Student: Which surface does this nanobody cover on its target, a bacterial chemoreceptor zinc-binding domain-containing protein?

Target: MDKVKTLESIQNARRAHEAQMTKIKAAIDGEKVDNPTAVAKTKCAFGQWLYDDENHLRDILGSLFYDNMEVLHARWHSEYLRVFEIFFKDQKKGFLSKILGSSKISEMELDRAKLYYSELQATTQELLKALGSSERRIGALPESKFY

Starting nanobody: DVQLVESGGGLVQAGGSLRLSCAASGFTIRRSRMYWGRQAPGKGREWVSGIFGSGGNTAYASSVKGRFTISRDNAKNTLYLQMNNLKPEDTALYYCVKEGEPDPDTDTLDNGPYYWGQGTQVTVSS

A model of the two together, with the target as the first chain:
Amino acid sequence: MDKVKTLESIQNARRAHEAQMTKIKAAIDGEKVDNPTAVAKTKCAFGQWLYDDENHLRDILGSLFYDNMEVLHARWHSEYLRVFEIFFKDQKKGFLSKILGSSKISEMELDRAKLYYSELQATTQELLKALGSSERRIGALPESKFY
Amino acid sequence: DVQLVESGGGLVQAGGSLRLSCAASGFTIRRSRMYWGRQAPGKGREWVSGIFGSGGNTAYASSVKGRFTISRDNAKNTLYLQMNNLKPEDTALYYCVKEGEPDPDTDTLDNGPYYWGQGTQVTVSS
């Protein structure tokens, strides 16, 4: 994977996480949200790229930068799961949606969601900083480091 | 090992107050997701109030808002619930909970382990 595509992947990761945080805020404000990011860390677009052994990213970027991004990305998905549970209960919606129609989020569930969202916001800011650091590191590397 | 020990329950008349404590050991409550729950006899468990992370954000069930206050003392590693203007319907076993970390590696909604105390009984007479 060349240097330009590597930088593009990091920039896409930044945009994707910011977009998902905007979707979650909209859901908290009572708006319908479609196409939420995948729950599993390996199934989102950034995760598919980050964990692809064929890109040799850890060797190119170095373990300090790679591991920092990976740890924060995994933590982000762990925290995101709680938010997803509140807004996107696929199992319960699948069983009861024919009878009850669309699910309503109770005041208690919304208050819990705000707590989980606050935690996820903090982790998102750390992840954005880690993405920025890796972007600068990649930018300083010669093109010959990429294959 | 995670241990949670509740205290401060008892018998109180309607309109009264109690302060519950949850002494935690085996982890640091400052960085944890903590909440109080309650269970009346023959009823399901009810989430009462939570306090999250280093920022100390709090939330309350609508049935207790304005009457109950959750807090923590990070130096004593202790969670508190101040209960004011108690009503007979507040009668329950009150317990504190630590949430574990969910597993981000799967597509399933595995919320991770929960750690529970044994609880402290609150009984509100009319």

Tutor: It covers a mostly helical face, around target residues 74–89 and 108–126, and a loop at 38–43. Numbering is sequential along each chain, without an antibody scheme. All structures and binding effects here are computed, not measured.

Student: The first trial changes the binder's CDR3: P to R at position 102 and N to R at position 111. What happens?

Tutor: The pair is inferior by the score. Binder P102 rests against target S78 and L81, and N111 hydrogen-bonds to target R82 and E85. The variant has no reliable pose, and neither substitution can be blamed individually.

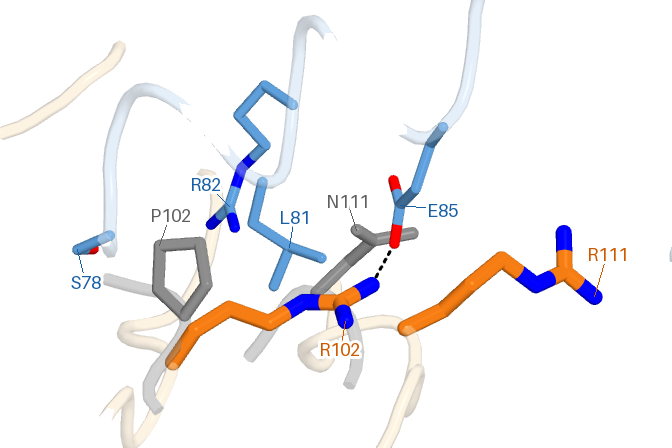
P to R at positions 102 and N to R at 111 near target S78, L81, R82 and E85, with old side chains gray, new ones orange and target residues blue. Each close-up shows one of several predicted models, with close polar atoms joined by dashes; some don't hold up in repeat predictions, and the text doesn't count them.

Student: What about P to W at position 102?

Tutor: It is predicted to destabilize the complex. No dependable pose emerges; tryptophan may be too bulky for proline's place against target S78 and L81.

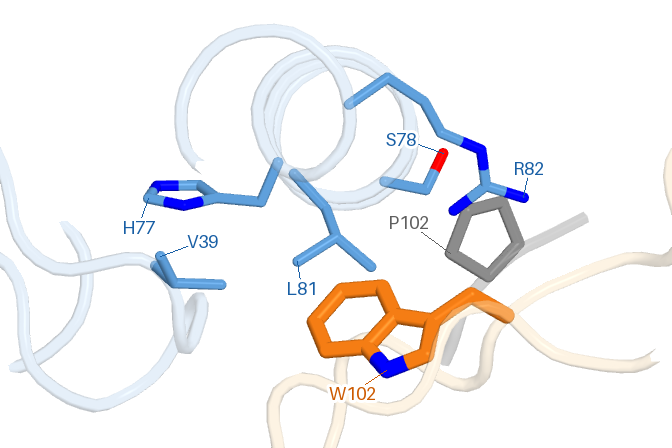
P to W at position 102, near target S78 and L81.

Student: And F to K at position 52, in CDR2?

Tutor: This is inferior by the score. Phenylalanine lies against target L115 and Y116, whereas lysine leaves the pose uncertain. A long, charged chain may fit poorly there.

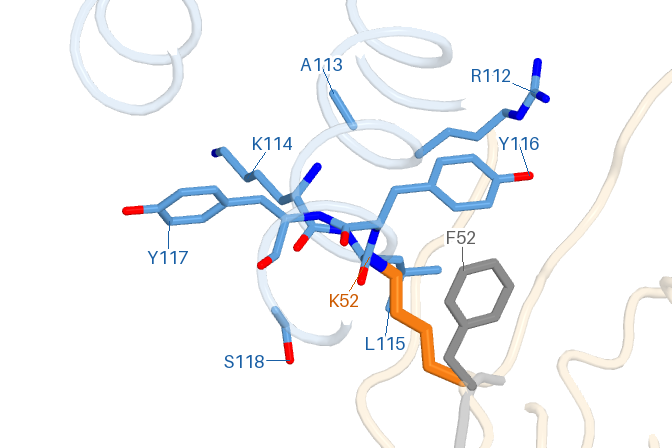
F to K at position 52, overlaid on the earlier pose beside target L115 and Y116.

Student: What does F to A at position 52 do?

Tutor: It is predicted to stabilize the complex greatly, and becomes the parent sequence. Alanine keeps target L115 and trades Y116 for E119, while binder R33 gains a hydrogen bond to target E79's backbone. Less bulk probably lets the neighboring loops settle closer.

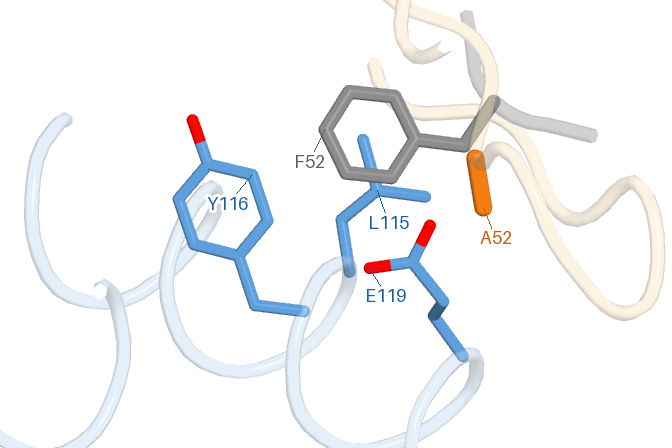
F to A at position 52, with target L115, Y116 and E119.

Student: How does L to A at position 109, in CDR3, fare?

Tutor: It is far inferior by the score. Leucine meets target F84, but alanine touches only K89, suggesting that a valuable hydrophobic contact is lost.

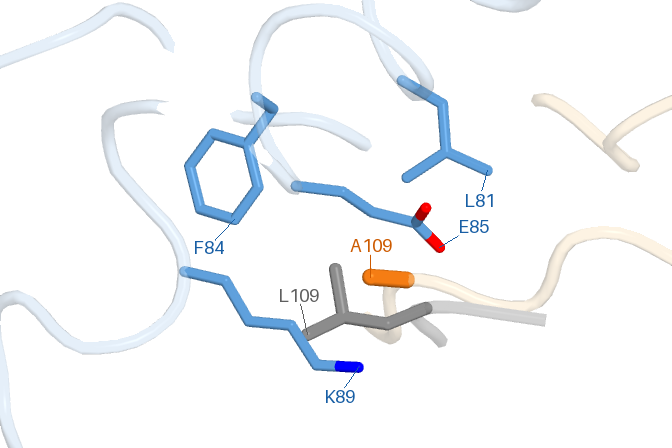
L to A at position 109, with target F84 and K89.

Student: Take D to N at position 105 with N to K at position 111.

Tutor: Together they are superior by the score, and both enter the parent sequence. Binder N105 hydrogen-bonds to target K41, replacing a salt bridge. Binder K111 turns a hydrogen bond with target E85 into a salt bridge, despite approaching the positive R82. That pairing may help, but neither substitution is tested alone.

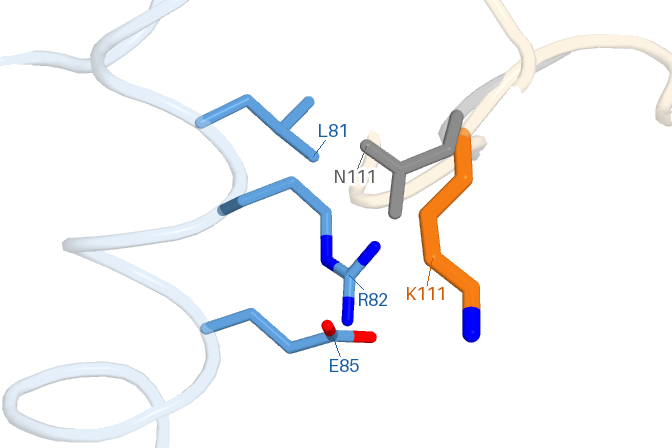
N to K at position 111, with target L81, R82 and E85.

Student: What about P to G at position 102?

Tutor: The prediction is a more stable complex, so glycine joins the parent sequence. Proline's packing disappears, but the backbone hydrogen bond to target S78 survives. Binder G100 and E101 add backbone bonds to target R82 and S78, respectively. Flexibility or spare room may allow this, consistent with the tryptophan result.

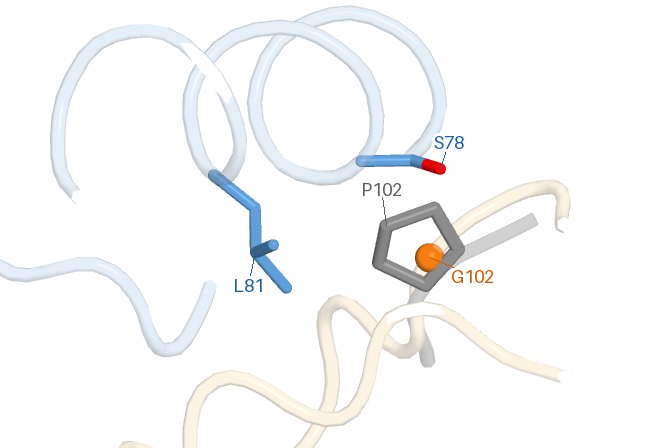
P to G at position 102, with target S78 and L81.

Student: And A to R at position 52?

Tutor: Strong destabilization is predicted. Alanine fits against target L115 and E119, while arginine yields no trustworthy pose. As with phenylalanine and lysine, size seems the likely problem.

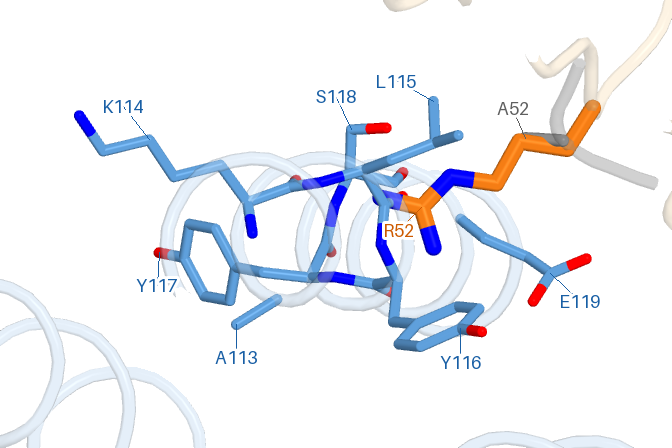
A to R at position 52, overlaid on the earlier pose near target L115, Y116 and E119.

Student: Consider R to Y at position 33, in CDR1, with T to Y at position 108, in CDR3.

Tutor: By the score, this is far inferior. Binder Y33 touches target R82, Y116 and E119 but loses arginine's salt bridge to E119. Position 108 makes no lasting contact either way, though this trial cannot separate their effects.

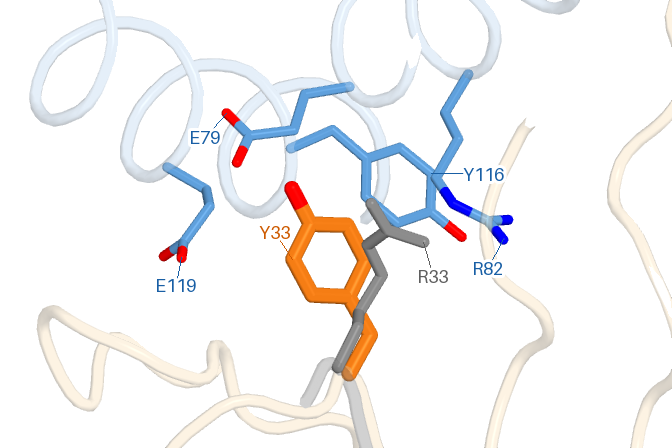
R to Y at position 33, with target R82, Y116 and E119.

Student: What does L to A at position 109 do in the current parent sequence?

Tutor: Again, it is predicted to destabilize the complex greatly. Leucine now reaches target V39, F84 and K89; alanine retains only K89. Two hydrogen bonds to the target loop also go, so leucine may anchor this stretch of CDR3.

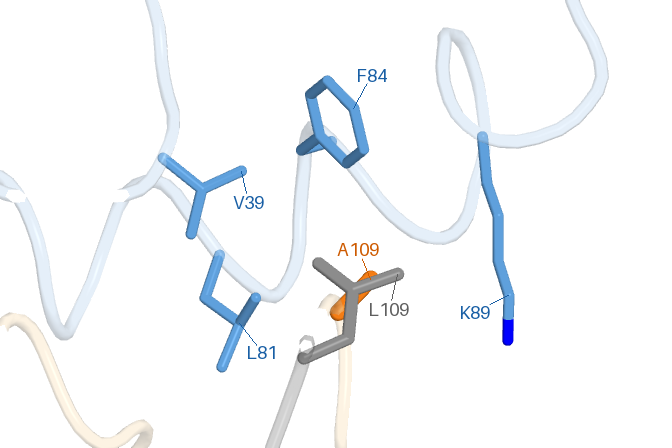
L to A at position 109, with target V39, F84 and K89.

Student: And D to P at position 110?

Tutor: It is much inferior by the score. Aspartate only grazes target L81, and proline presses against it. However, binder L109 loses target V39, and binder E101 loses its backbone bond to target S78. Proline's rigidity may distort the loop.

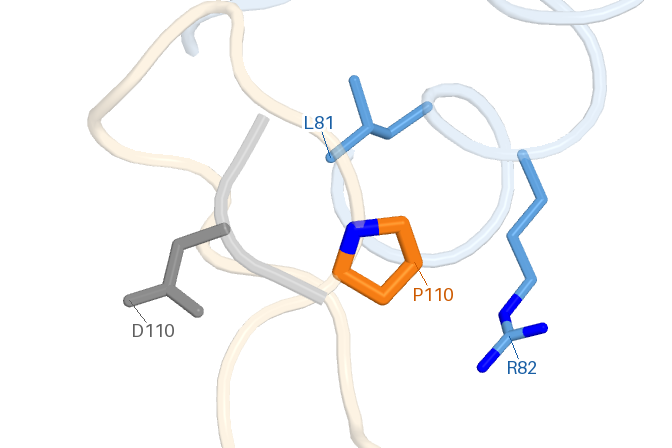
D to P at position 110 near target L81 and R82, with the earlier binder overlaid on the new pose.

Student: What about R to Y at position 33 alone?

Tutor: That suffices for a large predicted destabilization. Tyrosine keeps only target Y116, and binder S54 loses hydrogen bonds to target E79 and T123. Arginine's salt bridge with target E119 apparently outweighs its proximity to the like-charged R82.

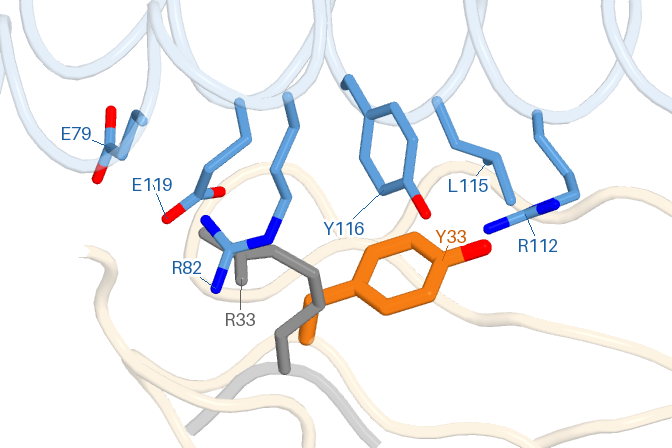
R to Y at position 33, with target R82, Y116 and E119.

Student: How about T to W at position 106, in CDR3?

Tutor: The variant is far inferior by the score. Threonine just brushes target V39 and A40, and tryptophan gives no credible pose. Crowding is possible, but the contacts don't establish it.

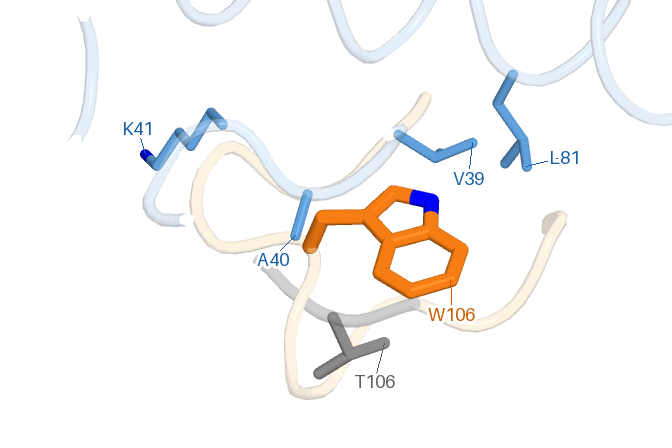
T to W at position 106, near target V39 and A40.

Student: And D to E at position 107?

Tutor: Predicted stability is essentially unchanged, and the parent sequence keeps aspartate. Glutamate gives up the salt bridge to target K43, but adds a hydrogen bond to target V39's backbone and leans on V39 and A40. These changes seem to cancel.

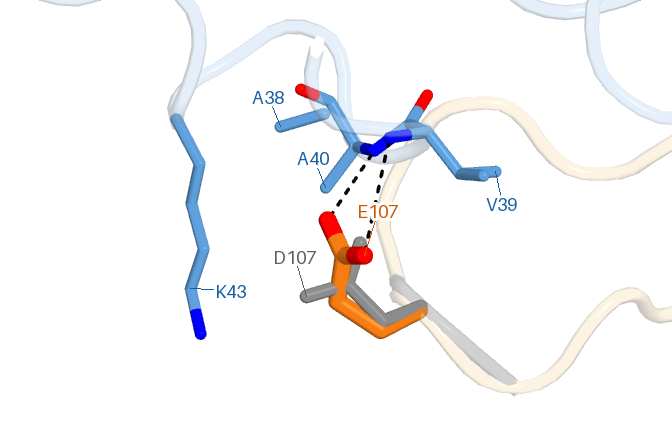
D to E at position 107, with target V39, A40 and K43.

Student: What follows from G to F at position 112, in CDR3?

Tutor: The complex is predicted to be much less stable. Glycine has no persistent contact, while phenylalanine reaches target L81 and R82. Yet binder E101 and D107 lose hydrogen bonds to target S78 and A40, so the ring probably displaces the loop.

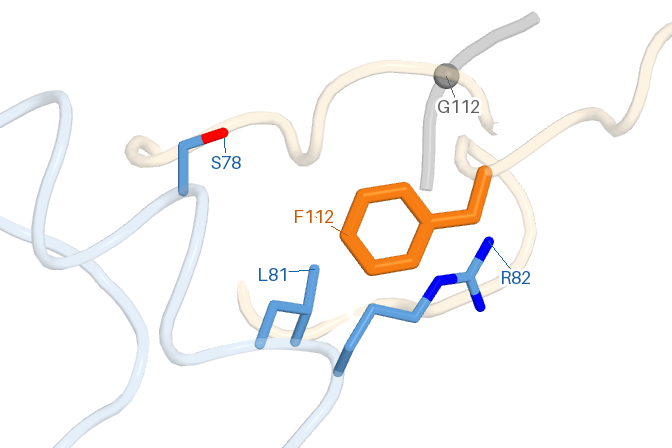
G to F at position 112, with target S78, L81 and R82.

Student: And G to V at position 53, in CDR2?

Tutor: Valine is inferior by the score. It keeps the backbone hydrogen bond to target E119 and adds packing there. But binder R31 loses its salt bridge to target E126, and binder S54 its hydrogen bond to target E79, perhaps through crowding.

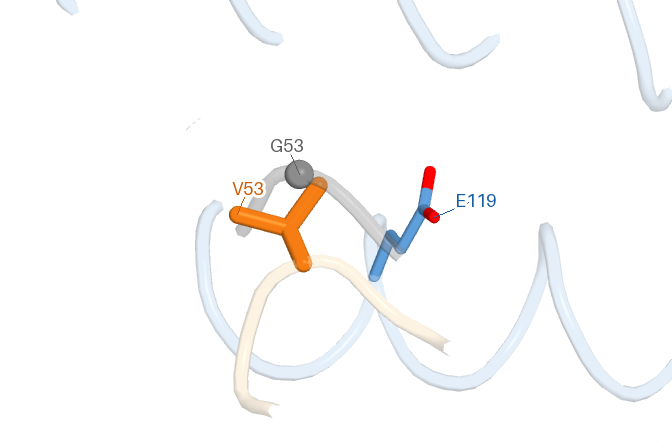
G to V at position 53, with target E119.

Student: Which design is best overall?

Tutor: The one carrying A52, G102, N105 and K111, which is far superior to the start by the score and has a confidently predicted interface.

Final nanobody: DVQLVESGGGLVQAGGSLRLSCAASGFTIRRSRMYWGRQAPGKGREWVSGIAGSGGNTAYASSVKGRFTISRDNAKNTLYLQMNNLKPEDTALYYCVKEGEGDPNTDTLDKGPYYWGQGTQVTVSS

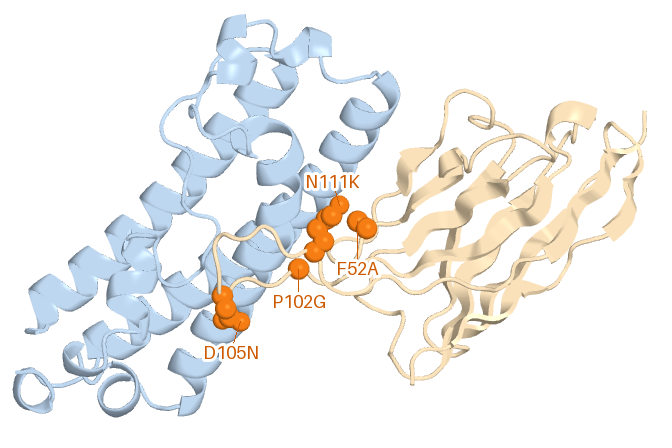
The final complex, with the target pale blue, the binder pale orange and side chains differing from the start as orange spheres.

Student: What does this target want from a binder?

Tutor: The predictions favor a positive arginine at binder position 33, facing target E119, and a hydrophobic leucine at 109, against target V39, F84 and K89. They favor small residues at binder positions 52, 53 and 102, apparently allowing close approach to target L115, E119 and S78. Either acidic residue serves at 107, while N105 and K111 are supported only as a pair.

They disfavor bulk at binder positions 52, 53, 102, 106 and 112, proline at 110, tyrosine at 33 and trimming 109 to alanine. Extra packing appears to be a poor bargain when it costs the surrounding hydrogen bonds and salt bridges.